# Design review: a minibinder against a Vibrionales N-acetyltransferase domain-containing protein

The starting design is a 71-residue minibinder that lays its first helix and the following loop against an N-acetyltransferase domain-containing protein from Vibrionales. Every structure and outcome here is computed, and nothing has been measured.

Target sequence: MLEWRIKKFDQLTVHELYAFLRQRVEIFIVEFNEPYSDLDGKDTHPETYHVMGFDGDKLVAYSRIMPQKLGYPVEVLPLIEGNANDVCIGRVIVDKDYRGKQVGFELMQVSFDATTRLFPQETIFISAQEHLKEYYGKFGFKVVTDRYYEDGCKMLGLRYTPAKALETHSLG

Starting design: GFENLEFTEEEMDELEDFLSILALYTGDAGMFPIRSRKLRQLSKREYYPDVPEEIFDEFIAFLKKVERRNQ

Modelled complex:
């Protein structure tokens, strides 16, 4: 059973901060073999939340929830001009020793539930590799952009629209 | 194993289809190392305990076909 912690930057212990930053370096830079500036200035925003899944003392799952407009990768901005008002989930990580054990589903469920509680009635955006569109589709995400590229990877912008937001939109 | 395989564009599309299917069975979005050098690790049966044997065997057969073309 994983222990889930969801915290703003100012609520993190230094050990929690080190743990997820190390995990992001190990996965996104070292494992993917792709140099880029993972510390993008968005981790310290007062409305950013860090989702952490622990097995004892070991961080094994992580995601980042960013408030409206903050979380878009620069590559997607031309594709969503005028419609860029989503809360974003990103930096989705499962520790390599915990893959194939449904931890990714649990992480996504925890992240989704936290986002809808913390940002009620807001749409949610994920920049995802194209082959994951069916995976995120299981959570109700729909494709909302054409293909774009991040570091040579085929990407799609995906959005979840809560039922209350759909009702508000239709009253226009 | 399957280290350092070079994929044609069509083979990359087929690889992505397999990785999509495996993600749906395992529940892990983090198993998508298209640019990763970890394909050998991902070809091990123990990483996919819930995947039907037929699907895993098709994945391995695809990787072996690509490997033969790389020779």
């Amino acid at each position: 059973m994983l222990e889930w912690r969801i915290k703003k930057f100012d609520q993190l212990t230094v050990h929690e901060l080190y743990a997820f930053l190390r995990q992001r370096v190990e996965i996104f830079i070292v494992e993917f073999n792709e140099p880029y500036s993972d510390l993008d200035g968005k981790d310290t925003h007062p409305e950013t939340y860090h989702v952490m899944g622990f097995d004892g003392d070991k961080l094994v799952a992580y995601s980042r929830i960013m408030p409206q407009k903050l979380g878009y990768p620069v590559e997607v901005l031309p594709l969503i001009e005028g419609n860029a008002n989503d809360v974003c989930i990103g930096r989705v990580i499962v520790d390599k020793d915990y893959r194939g054990k449904q931890v990714g589903f649990e992480l996504m469920q925890v992240s989704f539930d936290a986002t809808t509680r913390l940002f009620p009635q807001e749409t949610i955006f994920i920049s995802a590799q194209e082959h994951l569109k069916e995976y995120y589709g299981k959570f109700g995400f729909k494709v909302v952009t054409d293909r774009y590229y991040e570091d040579g990877c085929k990407m799609l912008g995906l959005r979840y629209t809560p039922a209350k937001a759909l009702e508000t939109h239709s009253l226009g | 194993g399957f280290e350092n395989l070079e994929f044609t564009e069509e083979e990359m599309d087929e690889l992505e289809d397999f990785l999509s299917i495996l993600a749906l069975y395992t529940g892990d979005a983090g198993m998508f190392p298209i640019r990763s050098r970890k394909l050998r690790q991902l070809s091990k049966r123990e990483y996919y305990p819930d995947v039907p044997e037929e699907i895993f065997d098709e994945f391995i057969a695809f990787l072996k076909k690509v490997e033969r073309r790389n020779q």

Along the binder helix, Asp13 and Glu16 form salt bridges with target Lys154, while Glu16, Leu19 and Ser20 gather around target His131. Binder Leu24 rests against target Glu134, Tyr135 and Lys138. Where the helix ends, the backbone from Tyr25 to Gly27 hydrogen-bonds to target Gln102, Phe105 and Tyr135. The loop then runs toward target Glu31 and Glu34.

Each step edits the best design so far, called the baseline, and is judged against it.

## Step 1: p.Leu24Arg and p.Arg35Tyr

Together, p.Leu24Arg and p.Arg35Tyr give a large predicted loss, and the baseline stands. The variant cannot be placed reliably, so only the old contacts offer clues. Arginine puts a charge where leucine lies against target Tyr135 and Lys138, and tyrosine cannot keep the salt bridge from binder Arg35 to target Glu34. Either could be responsible.

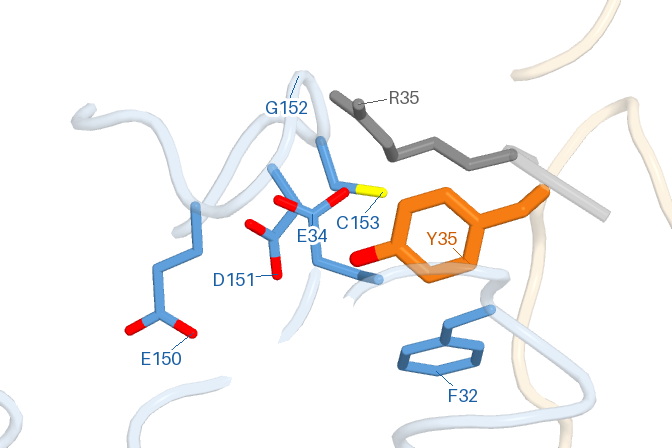
The p.Arg35Tyr site, with the old side chain in gray, the new one in orange, and target residues including Glu34 and Asp151 in blue. The close-ups each come from a single predicted structure, whose polar contacts are dashed; the text follows the consensus of the predictions, so the two can differ.

## Step 2: p.Ser43Asn

The edit p.Ser43Asn is expected to enhance affinity greatly and enters the baseline. Neither residue holds a steady target contact from this loop position. Elsewhere, binder Ala29 now meets target Leu132, and binder Asp50 hydrogen-bonds to target Gln102. Asparagine may favor a different loop shape, but local contacts do not explain the gain.

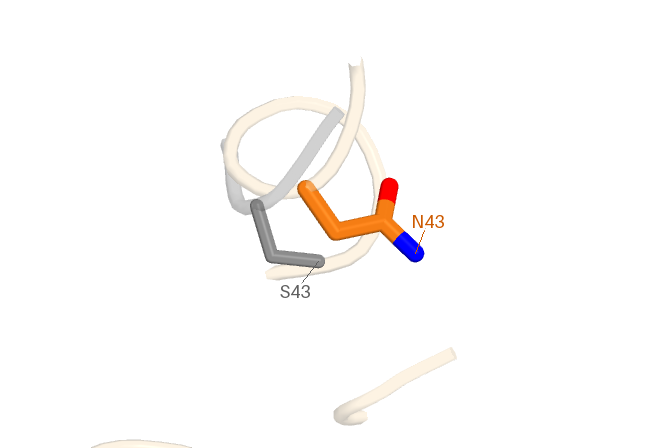
The p.Ser43Asn site, with no target residue near enough to draw.

## Step 3: p.Thr26Gly and p.Gly27Phe

With p.Thr26Gly and p.Gly27Phe, the modelled interaction gets much weaker, and both are dropped. No dependable pose emerges. In the baseline, these residues pair their backbone with that of target Gln102, Gly104 and Phe105. Glycine at 26 may loosen the helix end, while a ring at 27 probably lacks room.

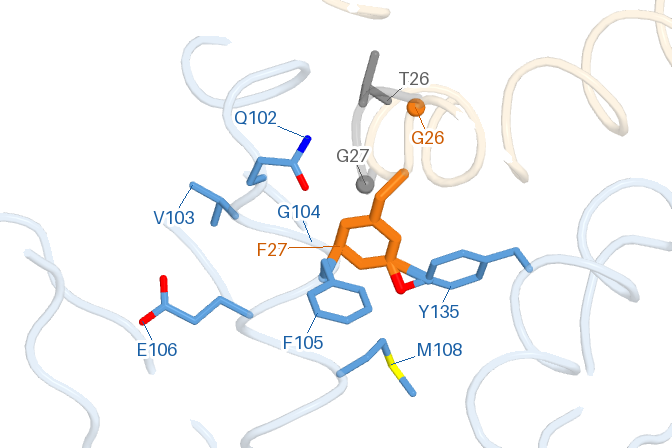
The p.Thr26Gly and p.Gly27Phe sites beside target Gln102, Gly104, Phe105 and Tyr135.

## Step 4: p.Pro33Lys and p.Leu42Lys

Combining p.Pro33Lys with p.Leu42Lys brings a predicted loss, so neither is kept. Binder Lys33 retains proline's contact with target Phe32 but trades Glu31 for Cys153. Binder Lys42 hydrogen-bonds to the backbone of target Lys96, whereas leucine only grazes Arg99. These contacts do not account for the loss; giving up proline's rigidity is a doubtful explanation without a separate test.

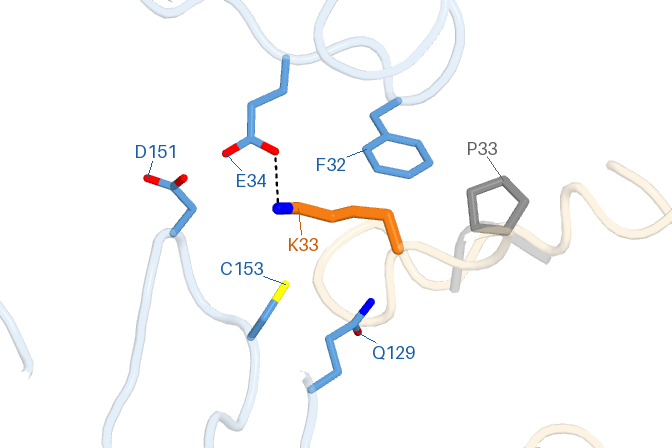
The p.Pro33Lys site near target Phe32 and Cys153, with the old binder laid onto the new pose.

## Step 5: p.Asp28Pro and p.Tyr47Val

A large predicted loss follows p.Asp28Pro and p.Tyr47Val, leaving the baseline unchanged. Binder Asp28 only skims the surface, but proline settles among target Met108, Leu132, Tyr135 and Tyr136, and binder Val47 leans on target Arg99. The pose shifts, separating binder Glu16 from target His131 and binder Leu24 from target Lys138, and breaking the hydrogen bond from binder Ser20. The new packing seems to cost the helix its seating.

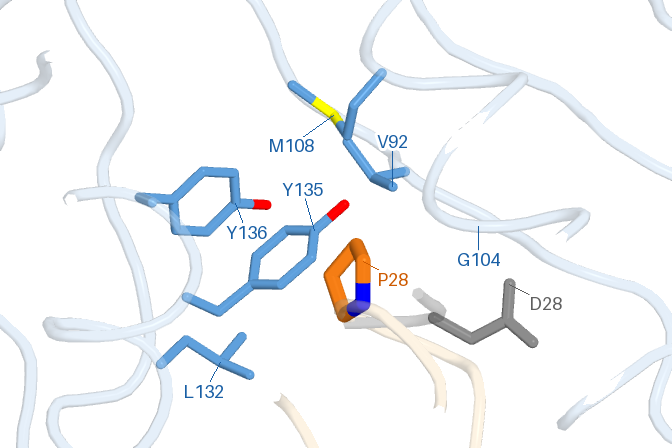
The p.Asp28Pro site among target Met108, Leu132, Tyr135 and Tyr136, with the old binder overlaid on the new pose.

## Step 6: p.Ser36Trp and p.Tyr47Leu

The pair p.Ser36Trp and p.Tyr47Leu is expected to reduce affinity and is set aside. Binder Ser36 hydrogen-bonds to the backbone of target Glu31, whereas tryptophan, perhaps too bulky here, finds no lasting partner. Position 47 stays marginal. Binder Leu19 and Ala29 also lose their packing against target His131 and Leu132, respectively.

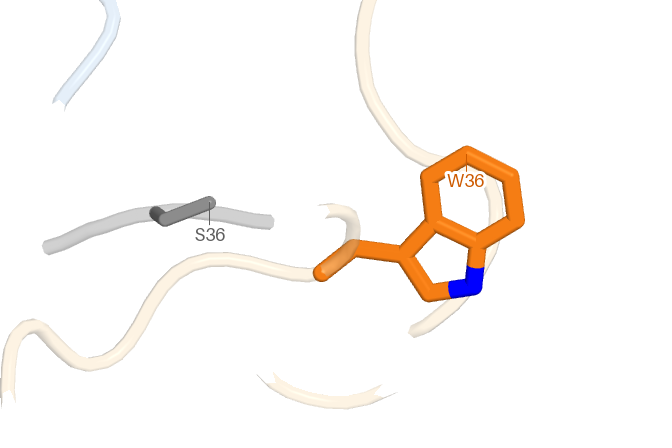
The p.Ser36Trp site, with the old binder overlaid on the new pose and no target residue within drawing range.

## Step 7: p.Thr26Asn and p.Leu42Pro

The modelled interaction gets far weaker with p.Thr26Asn and p.Leu42Pro, so the baseline holds. The variant's position on the target is uncertain. Binder Thr26 normally sits against target Gly100 and bonds to Gln102 through its backbone, a geometry asparagine may disturb. Binder Leu42 makes little contact, but proline there could redirect the loop.

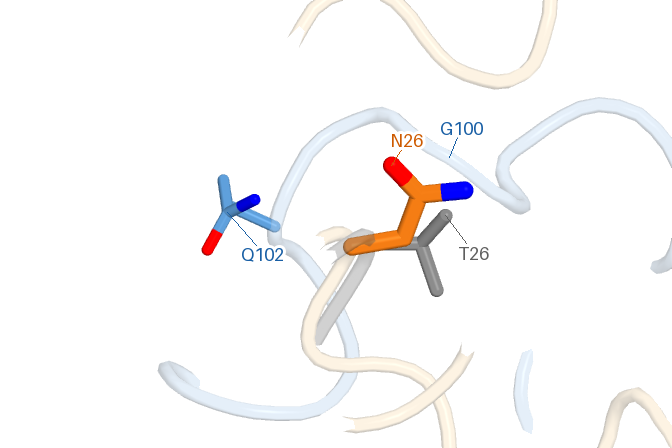
The p.Thr26Asn site next to target Gly100 and Gln102.

## Step 8: p.Ser20Leu and p.Leu24Gln

Introducing p.Ser20Leu and p.Leu24Gln causes a large predicted loss, and both are discarded. No convincing complex is modelled. Leucine lacks the hydroxyl with which binder Ser20 bonds to the backbone of target His131, and glutamine puts a polar amide where binder Leu24 covers target Tyr135. Either could unseat the helix.

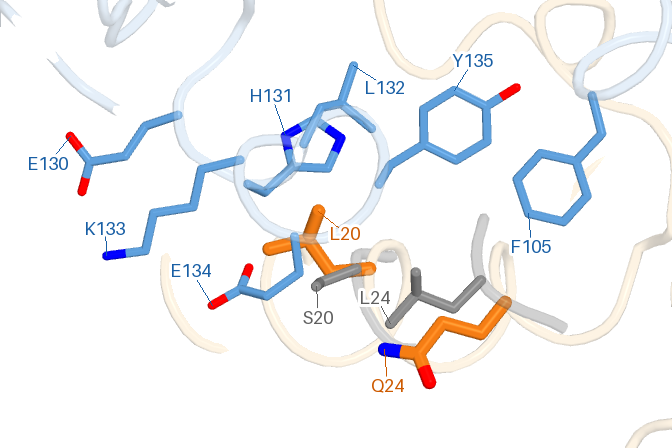
The p.Ser20Leu and p.Leu24Gln sites near target His131, Glu134 and Tyr135, with the variant laid onto the earlier pose.

## Step 9: p.Leu19Ile and p.Ser36Asp

The edits p.Leu19Ile and p.Ser36Asp are expected to reduce affinity and are not adopted. Binder Ile19 still touches target His131. Binder Asp36 gives up serine's hydrogen bond to target Glu31 and approaches target Glu34, making charge repulsion a plausible cause.

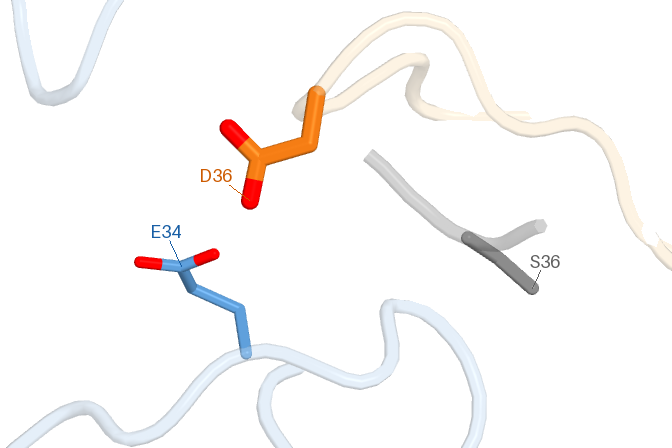
The p.Ser36Asp site beside target Glu34, with the old binder overlaid on the new pose.

## Step 10: p.Pro33Asn and p.Tyr47Ala

Together, p.Pro33Asn and p.Tyr47Ala give a predicted gain, and both join the baseline. Binder Asn33 stays against target Phe32 and adds a hydrogen bond to Gln129. Nearby, the backbones of binder Phe32 and Ile34 gain bonds to target His131 and Gln129, respectively. Alanine at 47 is as peripheral as tyrosine. The polar network may explain the gain, though neither edit is tested alone.

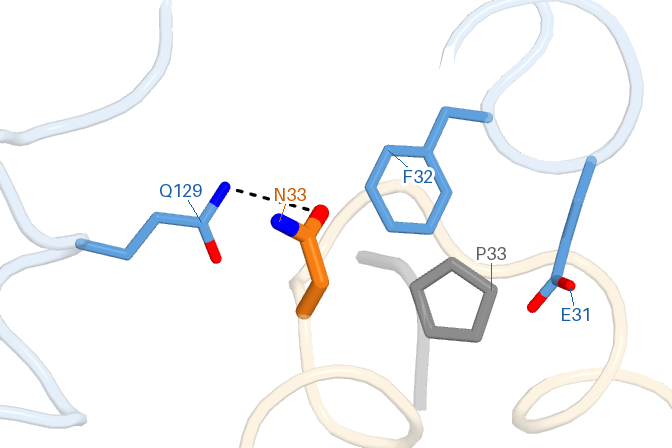
The p.Pro33Asn site with target Glu31, Phe32 and Gln129.

## Step 11: p.Asp28Val and p.Phe32Tyr

With p.Asp28Val and p.Phe32Tyr, the modelled interaction gets much weaker, and neither goes forward. There is no trustworthy pose to inspect. Valine removes a negative charge beside target Arg99 and may strain the turn. Binder Phe32 bonds to target His131 through its backbone, which says little about the effect of an added hydroxyl.

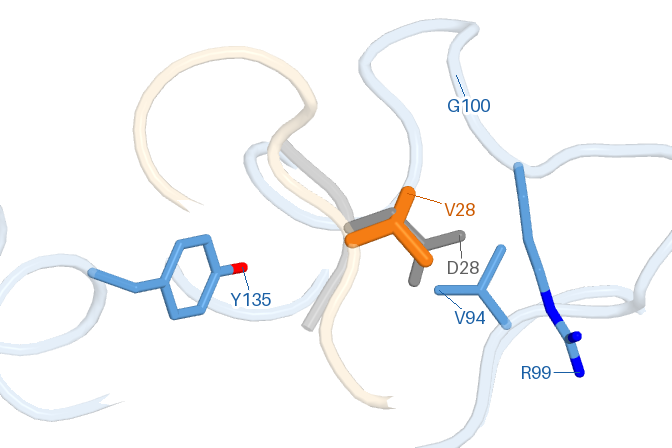
The p.Asp28Val site near target Val94, Arg99, Gly100 and Tyr135.

## Step 12: p.Gln41Pro and p.Ala47Asp

The pair p.Gln41Pro and p.Ala47Asp is expected to enhance affinity and is carried forward. Proline rests on target Glu31, where glutamine has no stable contact, and may stiffen the loop. Binder Asp47 only brushes target Arg99, Gly100 and Lys101, though its charge could suit that basic patch. Binder Ala23 gains packing against target Tyr135, and binder Ile34 against target Glu150, while binder Gly27 loses its bonds to target Gly104 and Phe105.

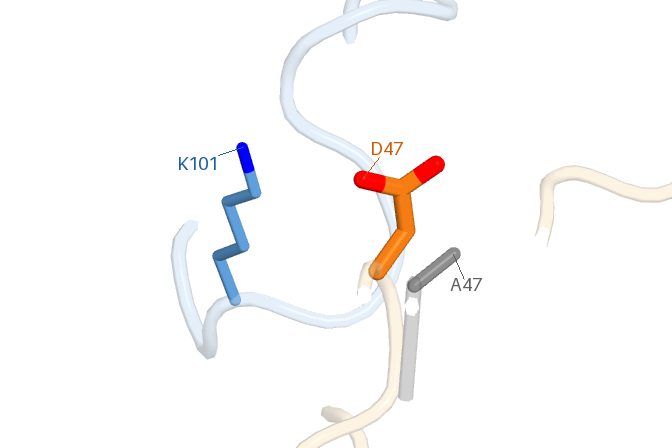
The p.Ala47Asp site beside target Lys101.

## Step 13: p.Thr26Phe

On its own, p.Thr26Phe produces a large predicted loss, so threonine stays. Phenylalanine still meets target Gly100, but the backbone bond to Gln102 disappears, as does the bond from binder Gly27 to target Tyr135. The ring probably distorts the helix end, and new contacts from binder Asp28 to target Leu132, Tyr135 and Tyr136 do not compensate.

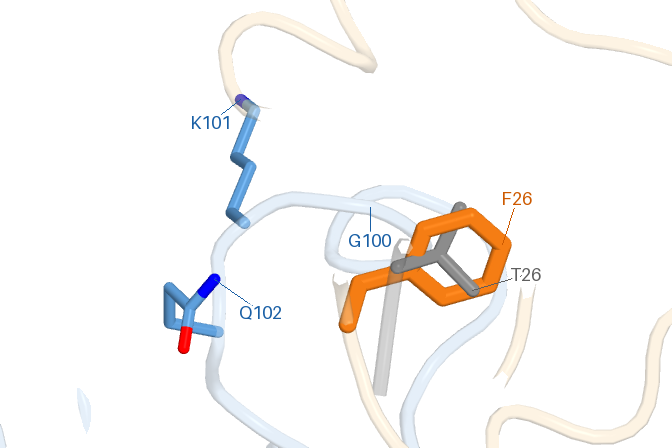
The p.Thr26Phe site with target Gly100, Lys101 and Gln102.

## Step 14: p.Leu39Val and p.Asp50Thr

The modelled interaction gets weaker with p.Leu39Val and p.Asp50Thr, and the baseline remains. Valine loses leucine's faint contact with target Phe32, while threonine keeps the hydrogen bond to target Gln102. Binder Gly27 recovers its bonds to target Gly104 and Phe105, but binder Ile34 leaves target Glu150 and Met155. That loop packing may matter more than the recovered bonds.

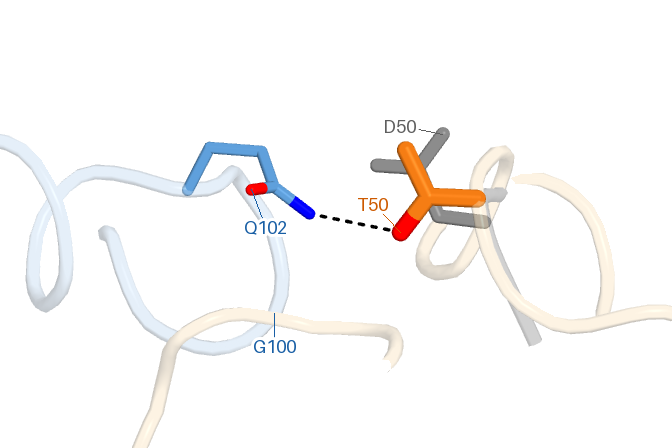
The p.Asp50Thr site near target Gly100 and Gln102.

## Step 15: p.Arg40Lys and p.Asp47Gln

Combining p.Arg40Lys with p.Asp47Gln yields a predicted loss, and neither is retained. Lysine still lies against target Glu31 and Phe32, near the like-charged Arg99, but lacks arginine's salt bridge to Glu31. Glutamine stays peripheral and removes a negative charge near target Lys101. Either electrostatic change could contribute.

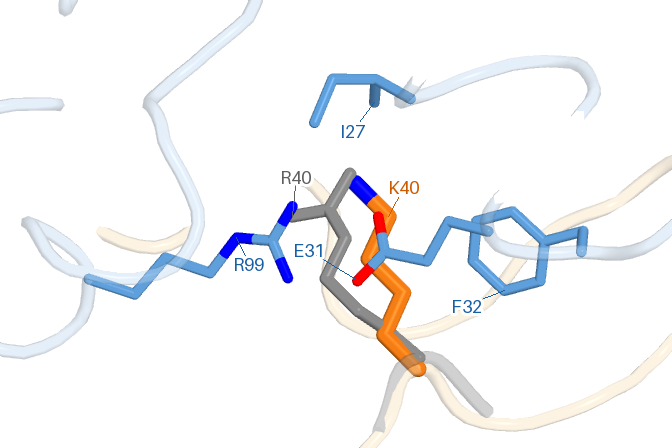
The p.Arg40Lys site among target Ile27, Glu31, Phe32 and Arg99.

## The resulting design

The best design comes from step 12 and carries p.Pro33Asn, p.Gln41Pro, p.Ser43Asn and p.Tyr47Asp relative to the start. It shows a large predicted gain overall, with a confidently modelled interface. Here binder Asn43 hydrogen-bonds to the backbone of target Lys96, while binder Asn33 touches target Phe32 without its earlier bond to Gln129.

Final design: GFENLEFTEEEMDELEDFLSILALYTGDAGMFNIRSRKLRPLNKREDYPDVPEEIFDEFIAFLKKVERRNQ

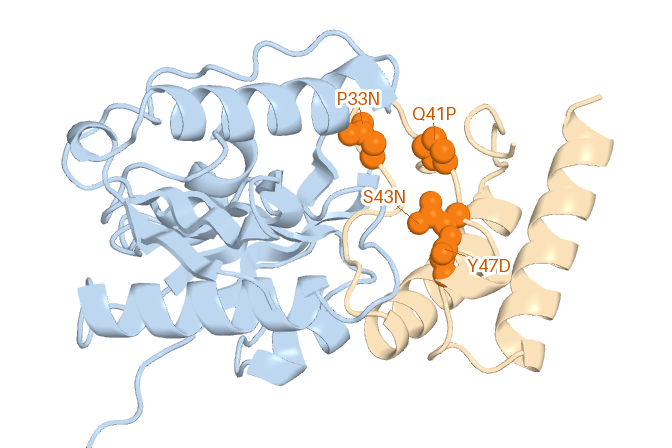
The whole final complex, with the target in pale blue, the binder in pale orange, and side chains that differ from the start as orange spheres.

## What this target wants from a binder

The predictions favor preserving the binder helix: acids at 13 and 16 facing target Lys154, a small hydrogen-bonding residue at 20 beside target His131, and nonpolar residues at 23 and 24 against target Tyr135. They also favor keeping binder Thr26, Gly27 and Asp28. Every variant touching this turn shows a large predicted loss, although only phenylalanine at 26 is tested alone.

All the predicted gains come from edits to the binder loop. Asparagine at 43 has the clearest support, while Asn33, Pro41 and Asp47 are supported only through paired edits. The models also favor keeping isoleucine at 34 against target Met155, serine at 36, and arginine at 40 for target Glu31. They argue against bulk or negative charge at 36, and against added packing that pulls the helix away from target His131.